# Minibinder mutations against an archaeal nucleotidyl transferase domain protein

The target is a polymerase nucleotidyl transferase domain-containing protein from Candidatus Bathyarchaeota archaeon.

Target sequence: MLRSDHRLGEGAAGEAWAEAVKAFLERLRERVHVESAVVHGSTSRGGGGYWSDVDLLVVSDDFTDIPLLERLRLLIELKTGKVEALGYTYEELKRMVEKGNPLALGALIDGLAVVESDRVKRLRMEAEKKYFRRGRAWFPRLPTI

Starting binder: MTDAEREIRLIIEMLRIIRRQEKKLKEEQTSGGWSEEVFDQMRKQFKKLREELKKYISKDEEAFFA

In silico complex, binder last:
């Protein structure tokens, strides 16, 4: 697995959302260092097989000290097609996983990583050990002894 | 387009994204869960952002540019 899962990359060639994500990230990299980027939430889109929105979670420590609204403003200014992005630092994402935050768990465990650093990959593996999904909800696993 | 009109359009798009996240959160909320406090925290955070943004536009502006 070089940079991305075969489910997203060139094996899925011709999908408009994959091209939009690539273009969005090219623009975003001019503004911030993209440590990780994860496509998520695709099963909740309206219209059945119709892909009307592409949820992207971006990890960058360049968001440090930037309020959430200012991050959202930046990401909207770079909007490409149906890509909708939210941005967090690594430490924010780590804390979200520790607290069982469903946005973080859904992105890391169910999402498709377009870009993934080693520490975000480890955080995903930790999240997979600590939580499981049942229906629409996330639950803690029992601690291993 | 004026700078003021561009700002209003940005705020409306930010509100749309926040409202969409709130809707997704409501649909994902657990029924008896471990994570109810986390859902409440996230919902309050999005609501706070939405209310802050609404200070910068009127209802008439939101309807006009929607």
């Amino acid at each position: 697995m070089l940079r991305s899962d075969h489910r997203l990359g060139e094996g899925a060639a011709g999908e408009a959302w994959a091209e939009a994500v690539k273009a969005f990230l090219e623009r975003l990299r001019e503004r911030v260092h993209v440590e990780s980027a994860v496509v998520h939430g695709s099963t909740s889109r309206g219209g059945g097989g119709y892909w009307s929105d592409v949820d992207l979670l971006v990890v960058s420590d360049d968001f440090t000290d930037i309020p959430l609204l200012e991050r959202l403003r930046l990401l909207i200014e770079l909007k490409t097609g149906k890509v909708e992005a939210l941005g967090y630092t690594y430490e924010e994402l780590k804390r979200m996983v520790e607290k069982g935050n469903p946005l973080a768990l859904g992105a890391l465990i169910d999402g498709l990583a377009v870009v993934e650093s080693d520490r975000v990959k480890r955080l995903r593996m930790e999240a997979e050990k600590k939580y499981f999904r049942r229906g629409r909800a996330w639950f803690p696993r029992l601690p291993t002894i | 387009m004026t700078d003021a009109e561009r700002e209003i359009r940005l705020i409306i798009e930010m509100l749309r994204i926040i409202r969409r996240q709130e809707k997704k959160l409501k649909e994902e909320q657990t029924s008896g869960g471990w994570s109810e406090e986390v859902f409440d925290q996230m919902r309050k955070q999005f609501k706070k952002l939405r209310e802050e943004l609404k200070k910068y536009i009127s209802k008439d502006e939101e309807a006009f540019f929607a």

Every target–binder structure here is a computed model, and every binding outcome is a prediction drawn from those models, not a measurement.

## Trial 1: Arg20Met/Gln45Ile

The starting binder is the first reference. Its Arg20, in helix 1, forms salt bridges with target Asp53, Asp55 and Glu84, while Gln45, in helix 2, rests on target Leu68. The variant is predicted to bind far more weakly and has no reliable docked structure. Methionine cannot pair with those acids, a likely cause, though Ile45 may contribute.

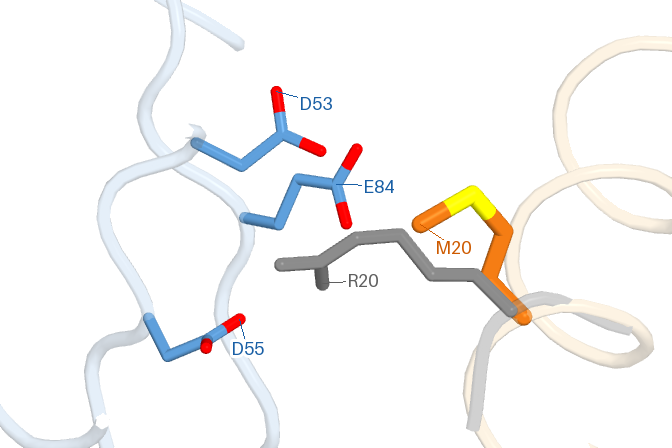
Arg20Met beside target Asp53, Asp55 and Glu84, with the old side chain gray, the new one orange and target residues blue. Throughout, dashed lines are the polar contacts of just the one model drawn; the text counts only contacts that most of the models share.

## Trial 2: Lys24Glu/Leu53Tyr

Binder Lys24, in helix 1, pairs with target Asp55, and Leu53, in helix 2, contacts target Leu69. These mutations are expected to reduce affinity sharply, and the binder's placement becomes uncertain. Glutamate could repel Asp55, and tyrosine may be too bulky beside Leu69.

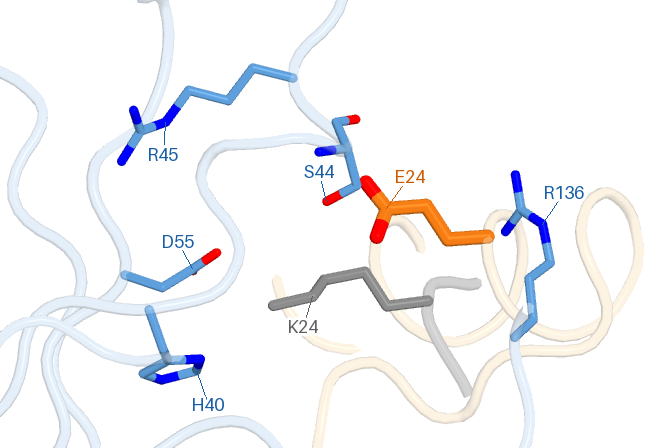
Lys24Glu, overlaid on the reference pose, with target Asp55, Arg45 and Arg136.

## Trial 3: Gln21Tyr/Trp34Phe

Gln21, in helix 1, lies against target Leu86, and Trp34, in the loop after that helix, touches target Pro140. Predicted affinity is essentially unchanged, so the reference stays. Tyr21 keeps the Leu86 contact and hydrogen bonds to target Asp55, while Phe34 meets target Gly100, Tyr131, Phe139 and Pro140. The added contacts bring no evident net benefit.

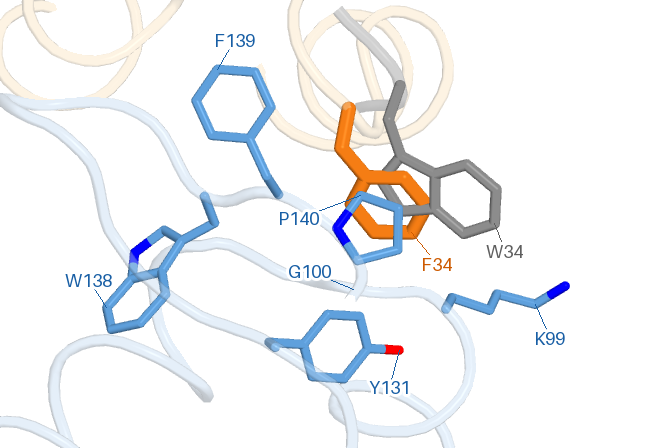
Trp34Phe among target Gly100, Tyr131, Trp138, Phe139 and Pro140.

## Trial 4: Leu25Glu/Glu27Asp

Late in helix 1, Leu25 grazes target Pro102, and Glu27 engages target Arg136 through a salt bridge and a backbone hydrogen bond. The pair is predicted to destabilize the complex severely, leaving no dependable model. Aspartate may fall short of Arg136, or a charge may be poorly accommodated near Pro102.

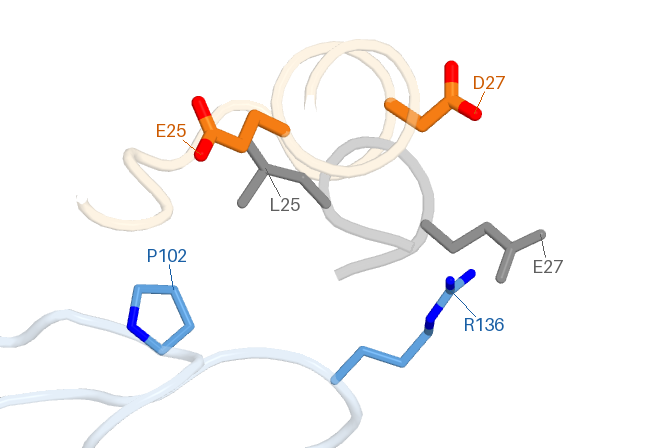
Leu25Glu/Glu27Asp with target Pro102 and Arg136.

## Trial 5: Gln21Glu/Glu52Gly

Binder Gln21 contacts target Leu86, and Glu52, in helix 2, leans on target Leu69. Much weaker binding is predicted, with no well-defined arrangement of the chains. Glu21 would bring negative charge near target Asp55, while glycine removes a contacting side chain and tends to loosen helices. Either could be responsible.

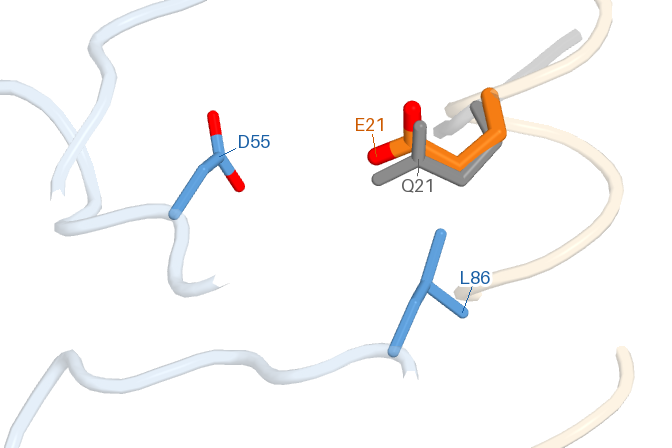
Gln21Glu near target Asp55 and Leu86.

## Trial 6: Ile17Val/Ser31Glu

Ile17, midway along helix 1, packs against target Leu72, Ile76 and Glu84. Ser31, at the helix's end, has no consistent partner. This variant is predicted to bind more tightly and becomes the reference.

Val17 retains those contacts despite its smaller size, Glu31 hydrogen bonds to the backbone of target Arg136, and binder Leu10 now reaches target Glu77. The new hydrogen bond plausibly helps anchor the helix end, but neither mutation is tested alone.

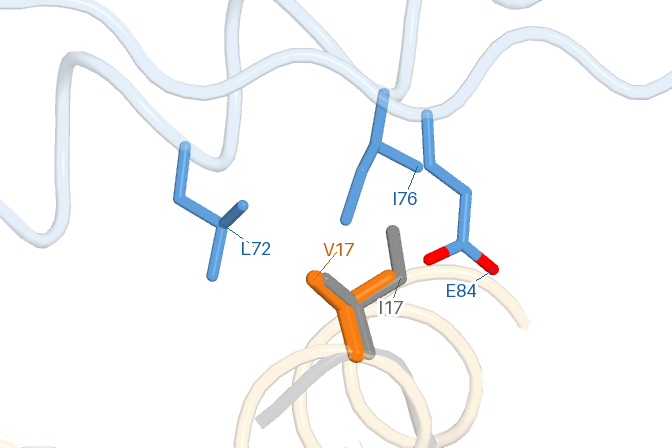
Ile17Val against target Leu72, Ile76 and Glu84.

## Trial 7: Trp34Phe/Asp60Asn

In the new reference, Trp34 sits against target Gly100, Tyr131, Trp138, Phe139 and Pro140 and hydrogen bonds to the Trp138 backbone. Asp60, in helix 3, makes no lasting contact. The combination is expected to reduce affinity.

Phe34 keeps the packing but lacks the indole NH needed for that bond, and Asn60 finds no partner. Binder Leu49 also loses target Leu68, and Glu52 loses target Leu69. The missing bond may matter, which would fit trial 3, where the reference had no such bond to lose.

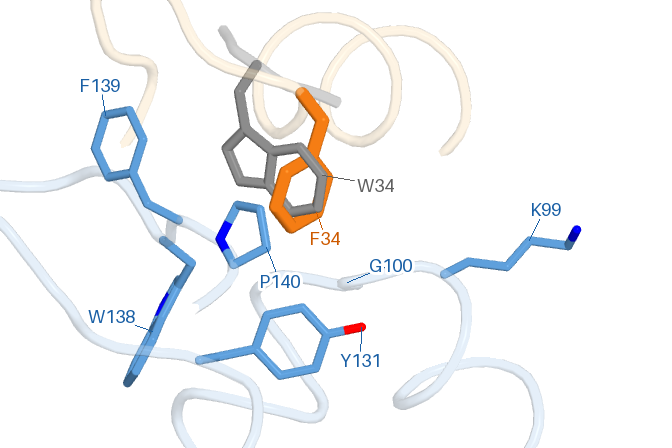
Trp34Phe beside target Gly100, Tyr131, Trp138, Phe139 and Pro140.

## Trial 8: Leu10Arg/Arg20Asp

In helix 1, Leu10 touches target Arg73, Ile76 and Glu77, and Arg20 bridges target Asp53, Asp55 and Glu84. A large drop in affinity is predicted, and no trustworthy complex emerges. Asp20 would face a cluster of like charges, and Arg10 could repel Arg73. Together with trial 1, this suggests that position 20 needs its positive charge.

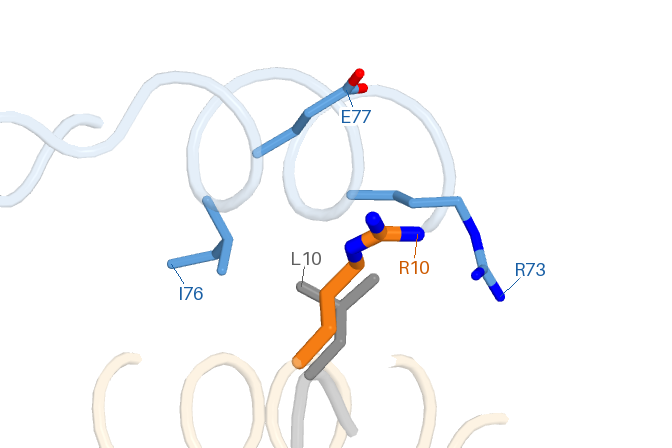
Leu10Arg with target Arg73, Ile76 and Glu77.

## Trial 9: Ser35His/Gln41Asp

Ser35, in the binder's loop, has no regular contact, and Gln41, in helix 2, only brushes target Lys99. The variant is predicted to bind about as tightly as the reference and is not kept. His35 lightly touches target Lys99 and Gly100, Asp41 has no stable partner, and binder Glu31 gains a salt bridge with target Arg136. Both mutated sites appear peripheral.

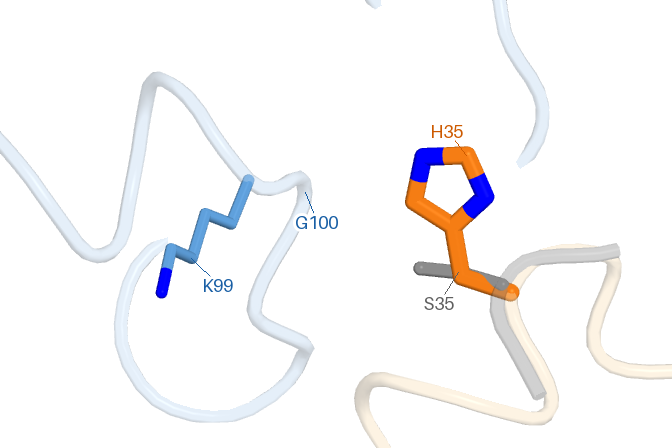
Ser35His near target Lys99 and Gly100.

## Trial 10: Glu13Asp/Met14Ser

Glu13, in helix 1, rests on target Ile76 and pairs with Lys79, though it is also near the target's like-charged Glu84. Binder Met14 spans target Leu69, Leu72, Arg73 and Ile76. Shortening both is predicted to destabilize the complex greatly, and the docking becomes unreliable. Serine probably leaves the hydrophobic patch poorly covered, and aspartate may not reach Lys79.

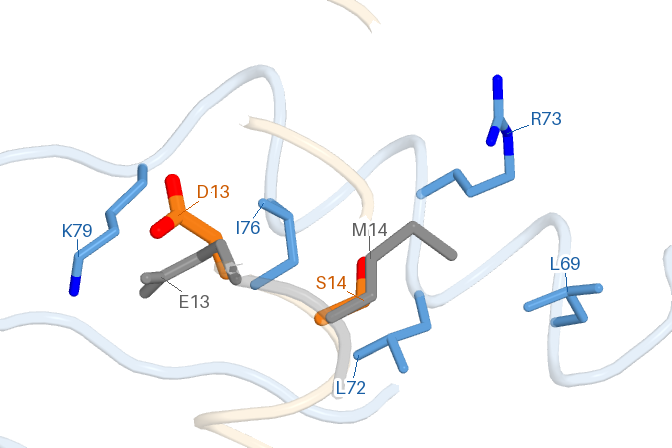
Glu13Asp/Met14Ser with target Leu69, Leu72, Arg73, Ile76 and Lys79.

## Trial 11: Glu52Asp/Leu53Phe

These helix 2 neighbors both pack against target Leu69. The variant is expected to bind far more weakly and cannot be placed with confidence. As in trial 2, an aromatic ring at position 53 may crowd the site, though the shorter Asp52 could also cost packing and helix stability.

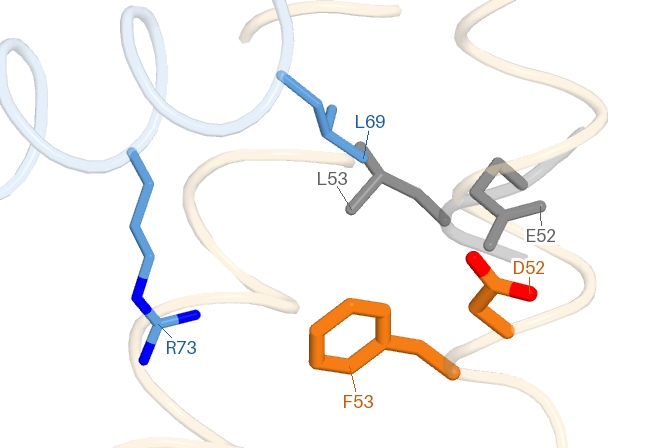
Glu52Asp/Leu53Phe, overlaid on the reference pose, with target Leu69 and Arg73.

## Trial 12: Leu10Ile/Ser35His

Binder Leu10 contacts target Arg73, Ile76 and Glu77, while Ser35 has no steady partner. The mutations are expected to enhance affinity, and both enter the reference.

Ile10 touches only Arg73, His35 skims target Gly100 and Trp138, and binder Trp34 loses Gly100. These contacts do not explain the gain. His35 also appears in the neutral trial 9, which hints at a role for Ile10, but Asp41 could have masked a benefit there.

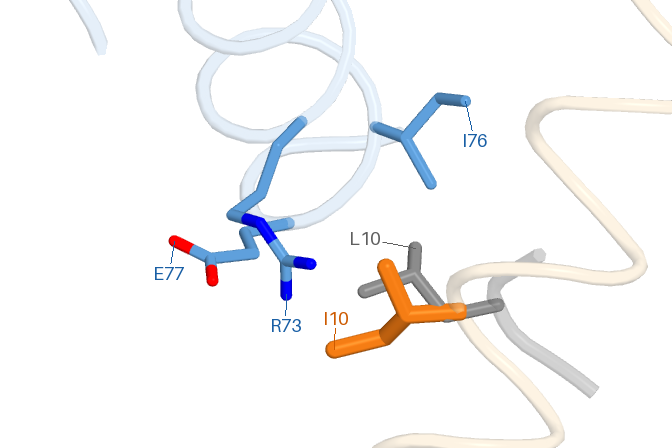
Leu10Ile with target Arg73, Ile76 and Glu77.

## Trial 13: Glu7Leu/Glu28Asp

Early in helix 1, Glu7 forms a salt bridge with target Arg73. Glu28, near the other end, has no persistent contact. Predicted binding is much weaker.

Leu7 makes no stable contact, Asp28 pairs with target Arg136, and the binder shifts. Its Gln29 and Thr30 hydrogen bond to the backbones of target Trp138 and Gly100, respectively, but Trp34 loses its packing on target Trp138, Phe139 and Pro140. The new polar contacts apparently cannot replace the Arg73 bridge and the tryptophan's packing.

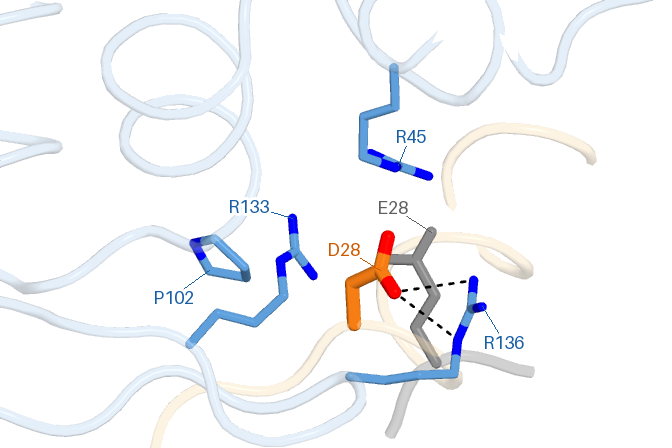
Glu28Asp with target Arg45, Pro102, Arg133 and Arg136.

## Trial 14: Glu7Val/Met14Tyr

Binder Glu7 pairs with target Arg73, and Met14 covers target Leu69, Leu72, Arg73 and Ile76. This pair is predicted to destabilize the complex markedly, yielding no credible binding mode. Valine, like leucine before it, cannot form the salt bridge, and a rigid tyrosine ring may fit poorly where flexible methionine sits.

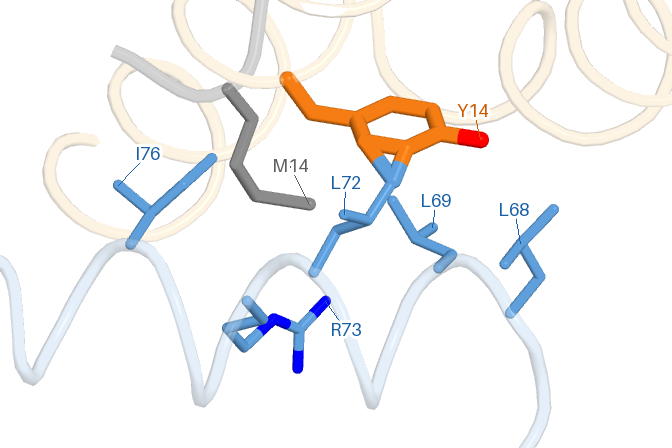
Met14Tyr with target Leu68, Leu69, Leu72, Arg73 and Ile76.

## Trial 15: Ala4Arg/Lys54Arg

Neither Ala4, in helix 1, nor Lys54, in helix 2, consistently touches the target. The variant is predicted to bind more tightly and takes over as the reference. Neither arginine gains a steady contact, so the interface offers no explanation. An effect on the binder's own helices or overall charge is possible.

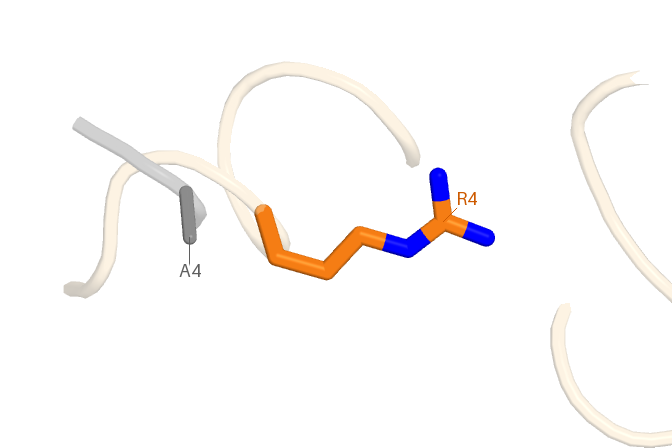
Ala4Arg, with no target residue close enough to draw.

## Trial 16: Gly33Tyr/Trp34Pro

In the loop, Gly33 has no regular partner, while Trp34 packs on target Tyr131, Trp138, Phe139 and Pro140 and hydrogen bonds to the Trp138 backbone. Affinity is expected to stay about level, and the reference stands.

Pro34 has no lasting contact, but Tyr33 lies along target Lys99, Gly100, Asn101 and Pro102, hydrogen bonding to Asn101. The binder repositions: Gln21 bonds to target Glu84 and Leu25 packs on Pro102, while Val38, Phe39 and Met42 lose target Lys99, Pro102 and Asn101, respectively. Tyrosine may supply a substitute aromatic anchor.

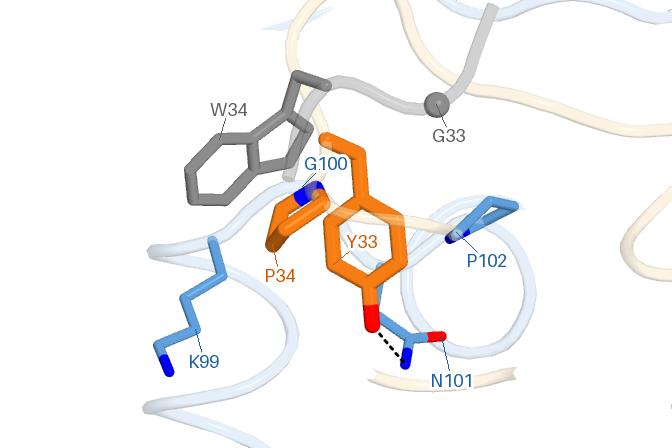
Gly33Tyr/Trp34Pro, with the old binder overlaid on the new pose, beside target Lys99, Gly100, Asn101 and Pro102.

## Trial 17: Leu15Asp/Trp34Pro

Leu15, in helix 1, has no steady target contact, and Trp34 holds the target's Tyr131 and Trp138–Pro140 patch. The variant is predicted to bind more weakly and is set aside.

Pro34 retains only Phe139 and Pro140, without the hydrogen bond. Asp15 finds no partner, and binder Ile10 loses target Arg73. With no Tyr33 to compensate, losing tryptophan is a plausible cause, although Asp15 may also weaken the helix.

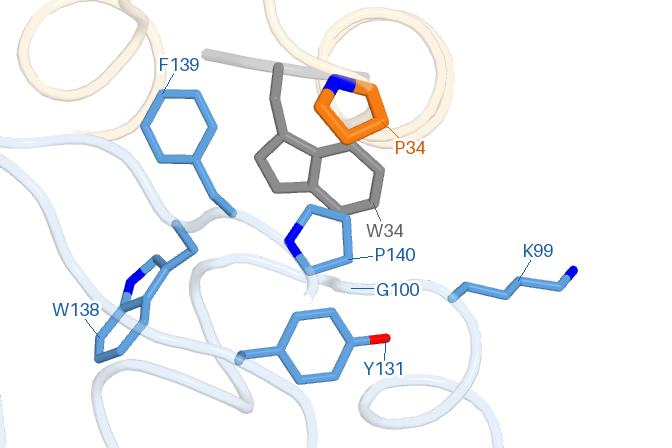
Trp34Pro near target Tyr131, Trp138, Phe139 and Pro140.

## What this target wants from a binder

The best design is the trial 15 variant, carrying Ala4Arg/Leu10Ile/Ile17Val/Ser31Glu/Ser35His/Lys54Arg. It is predicted to bind far more tightly than the starting binder, with a confidently modeled interface.

Final binder: MTDREREIRIIIEMLRVIRRQEKKLKEEQTEGGWHEEVFDQMRKQFKKLREELRKYISKDEEAFFA

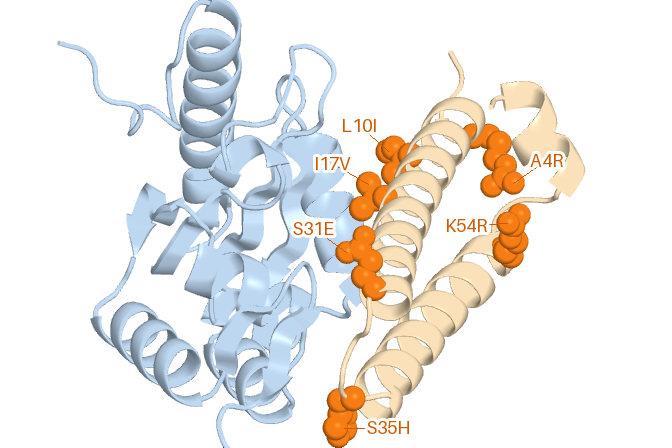
The final complex, with the target pale blue, the binder pale orange and side chains that differ from the start as orange spheres.

The predictions favor nonpolar, nonaromatic side chains against target Leu68, Leu69, Leu72 and Ile76, supplied by binder Met14, Val17, Ile18, Leu49 and Leu53. Around this core they favor complementary charges. Binder Arg16, Arg20 and Lys24 face the target's Asp53, Asp55 and Glu84 cluster, while binder Glu7, Glu13 and Glu31 meet target Arg73, Lys79 and Arg136, respectively.

In the loop, the models favor an aromatic anchor, preferably Trp34 with its hydrogen bond to the target's Trp138 backbone. Nearby, binder Val38, Phe39 and Met42 cover the target's Lys99–Pro102 stretch.

The predictions argue against acids at binder positions 20, 21 and 24, loss of charge at 7 or 20, serine or tyrosine at 14, aromatic rings at 53, and glycine or aspartate at 52. Because every trial changes two residues, these preferences for individual positions remain inferences.